# Editing a minibinder against a surface-adhesin protein E-like domain

The target is a surface-adhesin protein E-like domain-containing protein from Pseudomonadota.

Target sequence: MRAALRIAACLLAAPAWANGPWQVALETPAEVVAIDRSSLQRTGDRVSFRERRSLRGGQRDAYSQRPLREVLARRVIDCRSRHVATLSHAAFSDGDALIEHQAVRLRDAAWQPLRQDDPVFRQVCGGS

Starting binder: QREILKEFLDLFEFFFSFVLTKVKSAGGDDDDDEEFVRNAIQFYAQIAIERFQRRRERAARRQ

Folding the sequences together gives this model.
Amino acid sequence: MRAALRIAACLLAAPAWANGPWQVALETPAEVVAIDRSSLQRTGDRVSFRERRSLRGGQRDAYSQRPLREVLARRVIDCRSRHVATLSHAAFSDGDALIEHQAVRLRDAAWQPLRQDDPVFRQVCGGS
Amino acid sequence: QREILKEFLDLFEFFFSFVLTKVKSAGGDDDDDEEFVRNAIQFYAQIAIERFQRRRERAARRQ
């Protein structure tokens, strides 16, 4: 049974990889956070990548009051200092309706510290 | 279909080239400005492609 499940998962993973390179980093009842593995770009201690946050809670955009369903972002993590910044993002409501978007230069990005056990940091910075 | 996707990609390439030229001609340009524009266009183009694919998949399921 479990060996058959592992074989089936490998076969299903091949089509999933063909459809998208998203690797789940965090899954809770409120959200799923995934990283685009094909988007990783390393420059020294810094790694940039695309992040997808899928939301199922009652979160709403504060301005438009539309339901917040998905946020796509390009983020950069400094793996030495354990800080993260968002370079660009786009937020979507129901039916892929764009709520808002923004992009900033790296030099203008607001860096914030990461928690010690951040699952995104672990996937992006923690080799294997 | 493919024609819609091609028009969409051509528009993004046009905007990318136009924005790069505008940043360079503004006189405040450096490698950070050029990288910013390239990354922003790539970010938006990737989103547009992924949303277009979702629309096609949903339409196919209703048939």

All structures and binding outcomes here were computed, and none was measured.

## Round 1: F36R + F43V

The model output for F36R + F43V was severely impaired binding, with no reliable pose. Both phenylalanines sat on the binder's second helix, F36 against target A103, V104 and R105, and F43 across target L72, A73, S88, H89 and A90. Arginine put a positive charge near R105, while valine was probably too short to cover the other patch. Either could have been responsible.

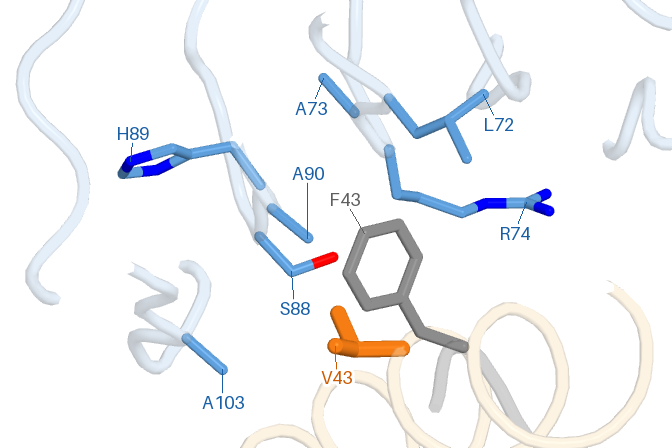
F43V laid onto the earlier pose near target L72, A73 and H89, with the old side chain gray, the new one orange and target residues blue. In every panel, a dashed line is a polar contact in that particular model; the text goes by what most predictions agree on, which may be fewer bonds.

## Round 2: F36Q + Y44L

The predicted annotation for F36Q + Y44L was strongly affinity-reducing. Binder Y44, also on the second helix, had rested against target H101 and hydrogen-bonded to it. Leucine could not make that bond, and glutamine offered target A103 to R105 a flexible polar chain instead of a ring. The model could not place this variant confidently, and the two effects could not be separated.

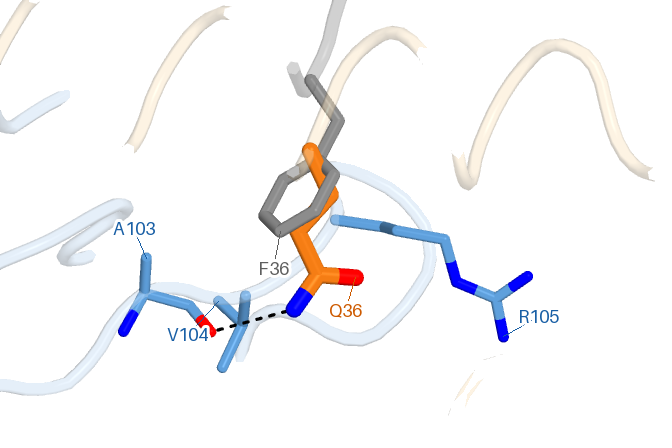
F36Q beside target A103, V104 and R105.

## Round 3: R54L

The model suggested that R54L left affinity about where it was, so the starting design remained the running best. Binder R54 had formed salt bridges with target E70 and D96, but also lay near the like-charged target R52. Leucine only grazed D96. The lost attraction and the relieved repulsion may have roughly cancelled.

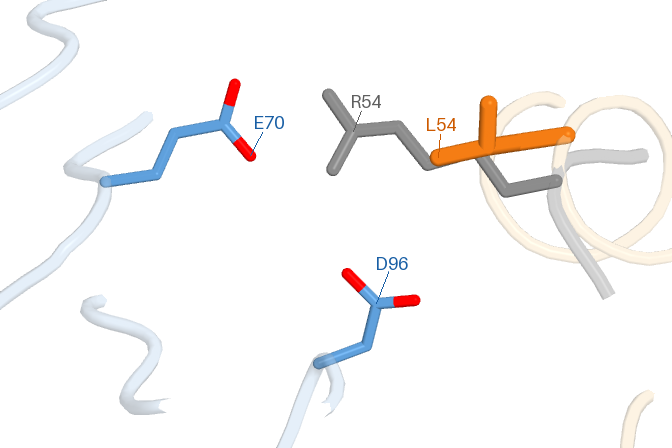
R54L near target E70 and D96.

## Round 4: F36L + Y44W

For F36L + Y44W, the model output was greatly impaired binding. No dependable pose emerged. Leucine kept binder position 36 hydrophobic but gave target A103 to R105 less surface to lie against, while tryptophan put a larger ring beside target H101. The pair could not show whether tryptophan alone was tolerated.

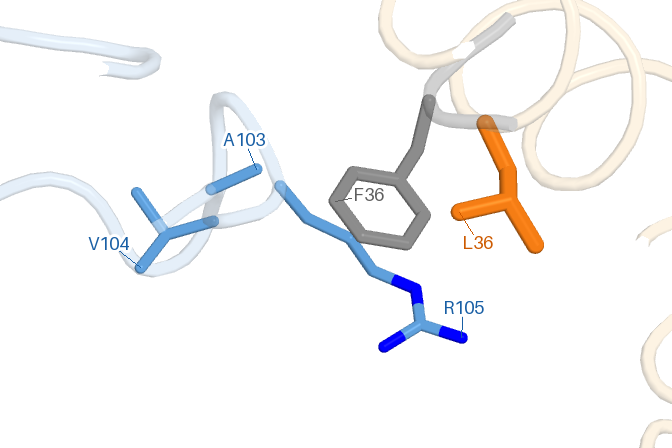
F36L laid onto the earlier pose, beside target A103, V104 and R105.

## Round 5: F36Y + R54E

The predicted annotation for F36Y + R54E was roughly affinity-neutral, and neither edit was kept. Binder Y36 preserved the ring's packing on target A103, V104 and R105 and added a hydrogen bond to the A103 backbone. Binder E54 lost the bridges to target E70 and D96, as expected of an acid near acids. Tyrosine seemed tolerated, although a gain at one site could have masked a loss at the other.

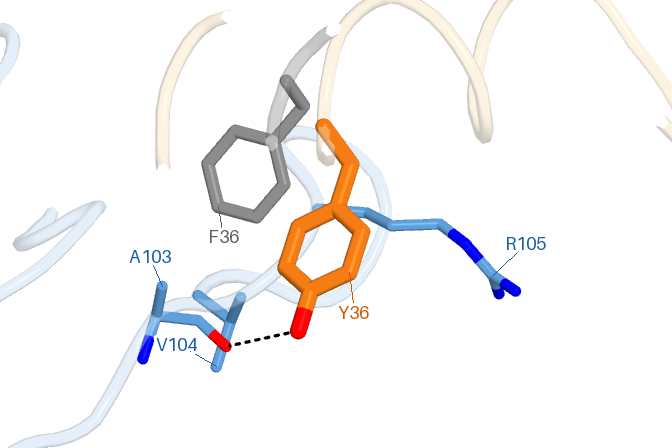
F36Y beside target A103, V104 and R105, with the old binder laid onto the new pose.

## Round 6: Y44F

The model suggested that Y44F raised affinity, and it became the running best. Removing the hydroxyl cost the hydrogen bond to target H101, but the ring now packed against both H101 and A103. Binder F43 lost touch with target A90, while F18 and K22 on the binder's first helix picked up target Q102. A purely nonpolar ring probably settled into this site more comfortably.

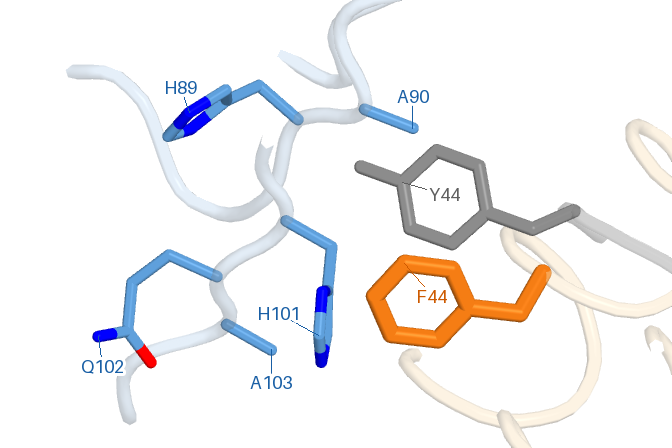
Y44F near target H101 and A103, with the old binder laid onto the new pose.

## Round 7: F12D

On the Y44F background, the model output for F12D was impaired binding. Neither residue at this first-helix position touched the target consistently, yet binder F15 came away from target L98 and H101, and binder F18 from Q102. The effect looked indirect: aspartate is a poor helix former, and its charge may have unsettled this hydrophobic stretch.

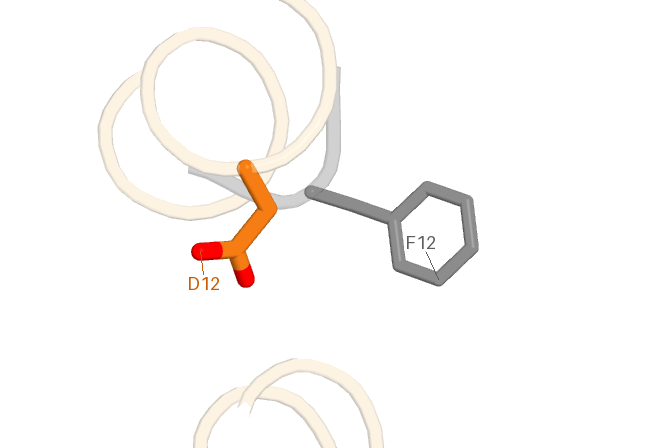
F12D with the old binder laid onto the new pose and no target residue close enough to draw.

## Round 8: F36Y + R51I

F36Y + R51I was annotated as affinity-reducing in the prediction. Binder Y36 again hydrogen-bonded to the backbone of target A103. Binder I51 kept arginine's packing on target F92 and touched D96, but could not form its salt bridges with E70 and D96. Elsewhere, binder D33 gained a bridge to target R107 and binder K22 lost its bond to Q102. Given round 5, losing R51 was the likelier cause, though it was not tested alone.

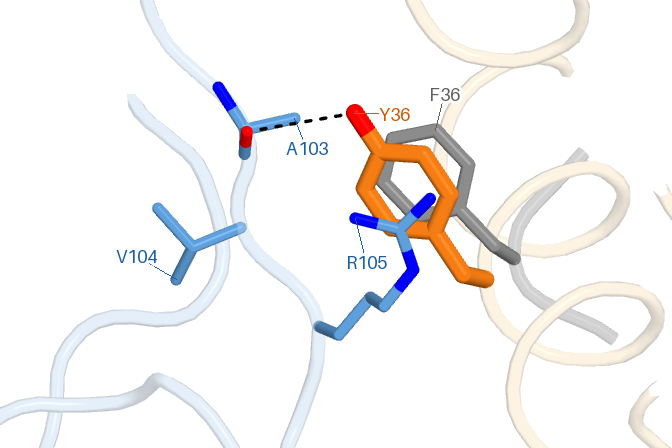
F36Y against target A103, V104 and R105.

## Round 9: F36L + Q53A

The model suggested that F36L + Q53A left affinity far below the running best. Binder L36 still reached target A103, V104 and R105, and alanine removed only Q53's faint contact with target P15 and A18. Binder R55 gained a salt bridge to target D96, but binder F15 and F18 lost their packing on target L98, H101 and Q102. The small local changes did not readily explain so large a drop.

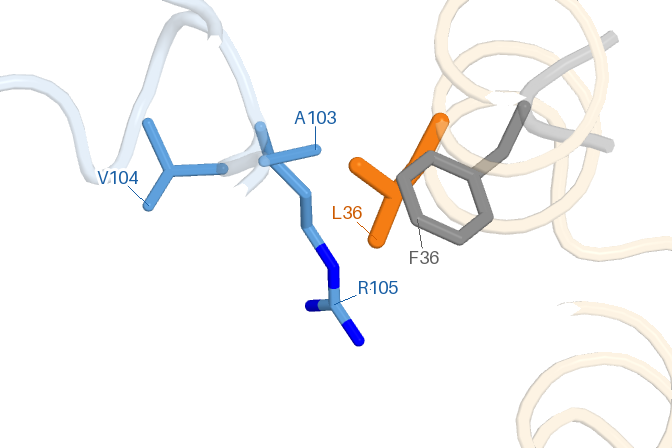
F36L near target A103, V104 and R105, with the old binder laid onto the new pose.

## Round 10: F36L

The model output for F36L alone was severely impaired binding, so this edit could have accounted for round 9. Leucine touched the same target residues as phenylalanine, but the binder's first helix changed its contacts. F15 left target L98 and H101 and K22 left Q102, while binder L11 and F18 reached target L98 and A103, respectively. Position 36 appeared to need a broad, flat ring, beyond simple hydrophobicity.

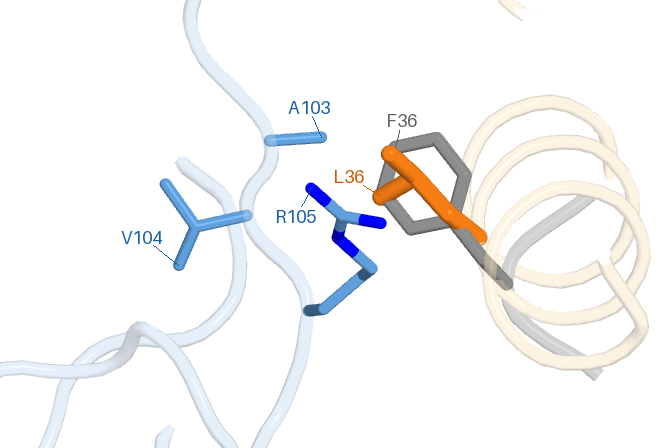
F36L against target A103, V104 and R105.

## Round 11: K22R + Q46L

The predicted annotation for K22R + Q46L was affinity-reducing. Binder R22 kept the hydrogen bond to target Q102, and binder L46 lay against target R50 as glutamine had. Leucine may be a poorer neighbor for a charged side chain, but the contacts did not explain the decline.

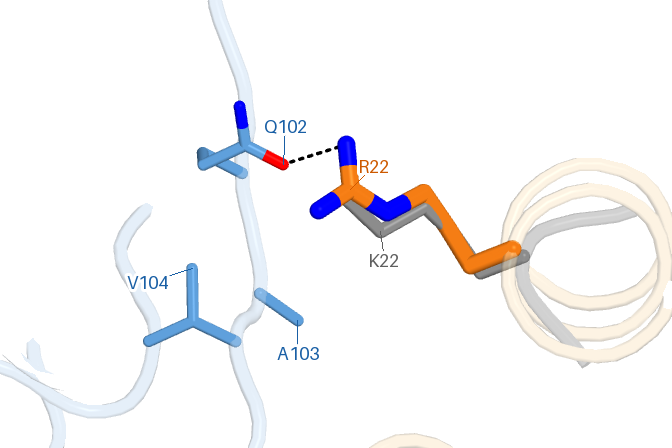
K22R near target Q102, A103 and V104.

## Round 12: F15N

The model suggested that F15N lowered affinity. Binder F15 had covered target L98 and H101, whereas the small, polar asparagine made no lasting contact. Binder K22 also lost its bond to target Q102. A new salt bridge from binder R55 to target D96 apparently could not make up for the lost packing.

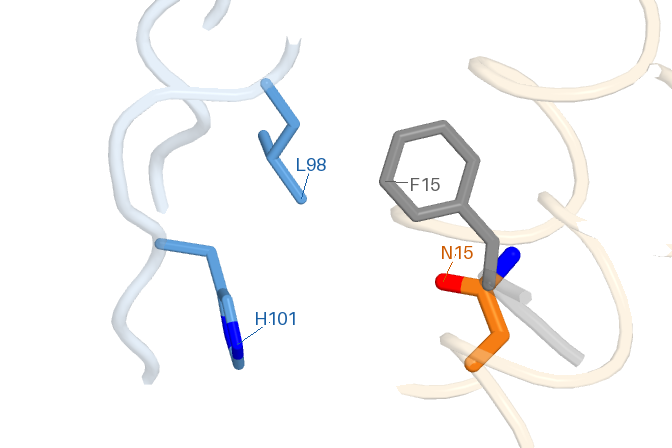
F15N near target L98 and H101.

## Round 13: F44V + R54Y

The model output for F44V + R54Y was greatly impaired binding, without a trustworthy pose. Valine removed the binder ring that lay on target H101 and A103, and tyrosine removed the charge facing target E70 and D96. Position 54 had tolerated leucine, so suspicion fell mainly on the shortened side chain at 44, without proof.

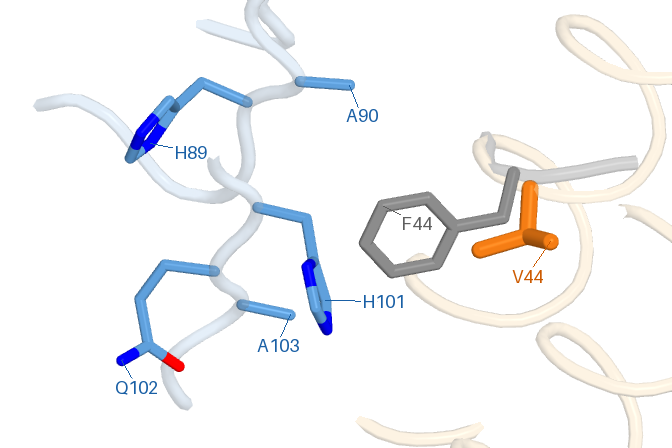
F44V laid onto the earlier pose, near target H101 and A103.

## Round 14: F18Y + K22Q

F18Y + K22Q was annotated as affinity-enhancing in the prediction, and both edits joined Y44F in the running best. Binder Y18 kept its packing on target H101 and Q102 and added a hydrogen bond to the A103 backbone. Binder position 22 traded its bond to Q102 for a backbone hydrogen bond to target R105. Anchoring a ring to the target's strand and shedding a positive charge near R105 were both plausible benefits, but neither was isolated.

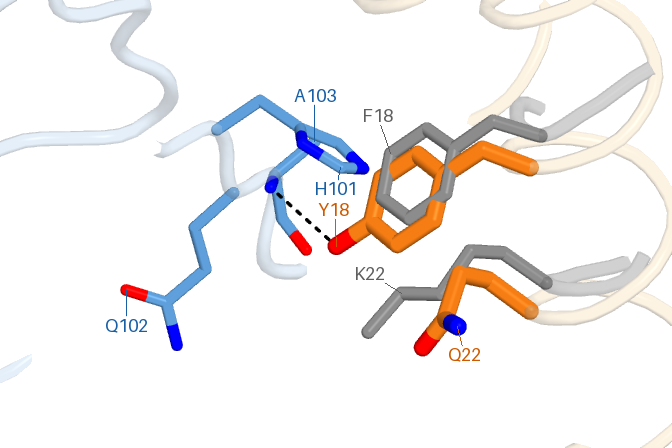
F18Y + K22Q beside target H101, Q102 and A103.

## Round 15: F14K + I47V

The model suggested that F14K + I47V raised affinity further, and the pair was carried into the running best. Binder K14 only brushed target L98 and H101, where phenylalanine had packed, while binder V47 kept isoleucine's contacts with target L72 and F92. Binder L11 now reached target F92, and binder F12 and F16 met the target's helical L11 and I7, respectively. Either edit might have let the first helix seat better.

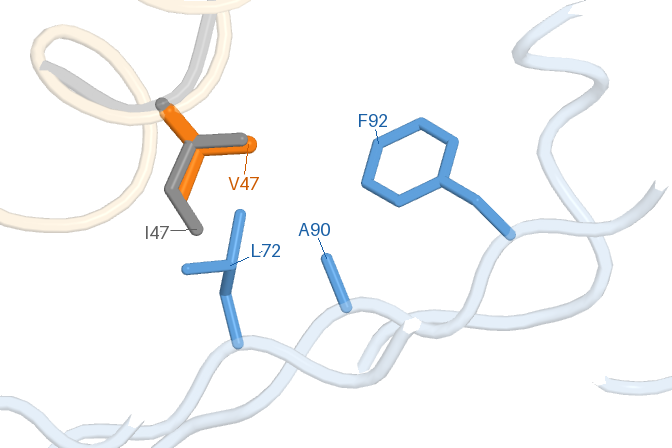
I47V near target L72, A90 and F92, with the old binder laid onto the new pose.

## Round 16: F43L + R51K

For F43L + R51K, the model output was severely impaired binding, and the binder could not be placed with confidence. Binder F43 had spanned target L72, A73, R74, S88 and H89, and binder R51 had bridged E70 and D96 while lying on F92. The edits preserved hydrophobicity and charge but removed two flat groups, the ring and the guanidinium. Shape probably mattered at one or both sites.

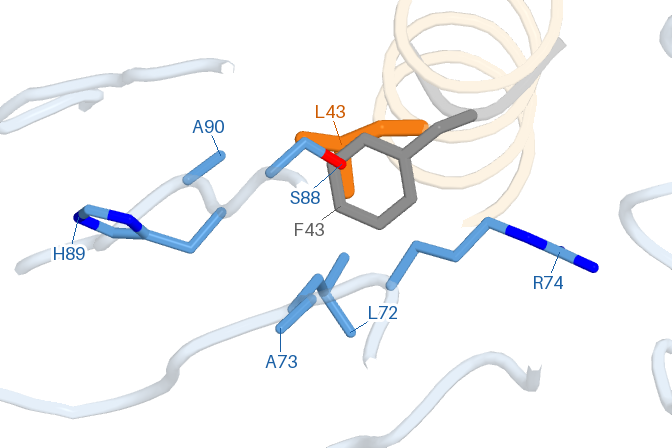
F43L near target L72, A73, R74, S88 and H89.

## Round 17: F16L + A45I

The predicted annotation for F16L + A45I was affinity-reducing. Binder F16 had packed on target I7 and L11, which leucine failed to hold. Binder A45 had skimmed target L11 and A14, and the bulkier isoleucine still only skimmed L11. Binder F12 also lost target L11, and binder Q46 lost its packing on W17 and its hydrogen bond to R50. Together, the edits seemed to loosen the grip on the target's helical segment.

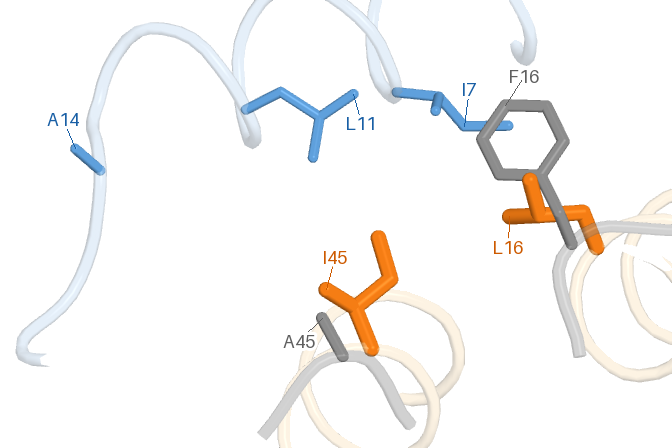
F16L + A45I near target I7, L11 and A14.

## Round 18: L20E + F43E

The model suggested that L20E + F43E left affinity far lower than before. Binder E20 lost leucine's contact with target I7. Binder E43 gained a salt bridge to target R74 and a hydrogen bond to S88, but gave up the ring's broad packing. The pose shifted: binder L11, F15 and Y18 left target F92, L98 and H101, respectively, while binder R51, R54 and R55 gained contacts around G95 and D96. The new polar bonds apparently could not replace the lost nonpolar surface.

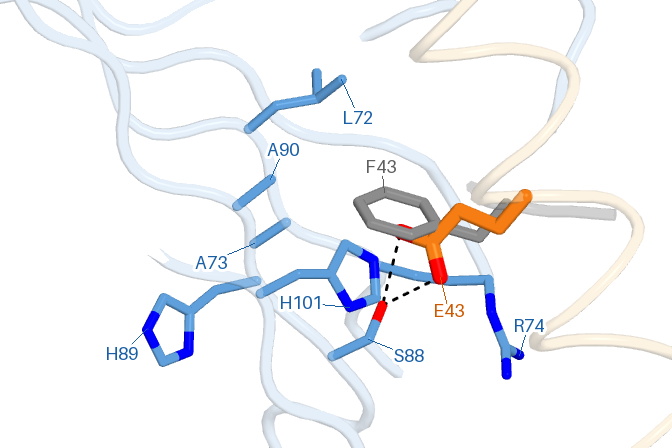
F43E near target L72, R74 and S88.

## The best design and what the predictions favor

The best design came from round 15 and carried F14K + F18Y + K22Q + Y44F + I47V. It was predicted to bind far better than the start, with a confidently modelled interface.

Final binder: QREILKEFLDLFEKFFSYVLTQVKSAGGDDDDDEEFVRNAIQFFAQVAIERFQRRRERAARRQ

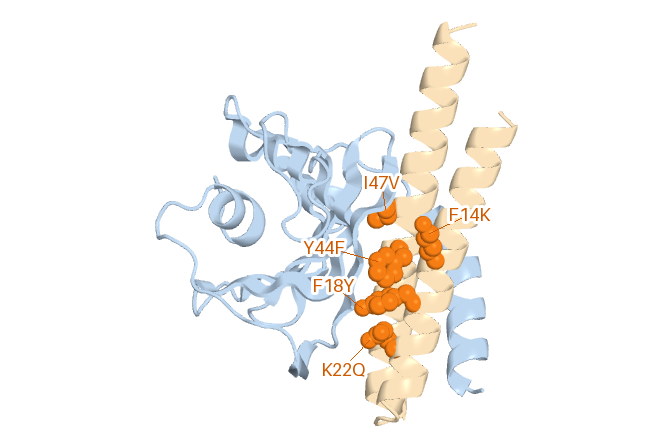
The whole final complex, with the target pale blue, the binder pale orange and side chains that differ from the start as orange spheres.

The predictions favor aromatic rings laid across the target's strands. Binder position 36 needs a ring against target A103 to R105, with tyrosine apparently tolerated and leucine costly. Position 44 prefers phenylalanine to tyrosine beside target H101 and A103. F43 is best kept over target L72 to R74, S88 and H89, since every replacement fared badly, though always alongside another edit.

On the binder's first helix, the predictions favor F15 against target L98 and H101, and nonpolar F12, F16 and L20 facing target I7 and L11. Y18 with Q22, and K14 with V47, were favored as pairs.

Around this core, the modelled charges are complementary. Binder R51 appears worth keeping opposite target E70 and D96, while R54 is more dispensable. Binder D30, D32, D33, E34 and E50 meet target arginines. The changes to avoid are shrinking the central rings, making the nonpolar contact positions polar, and giving up broad packing for a salt bridge.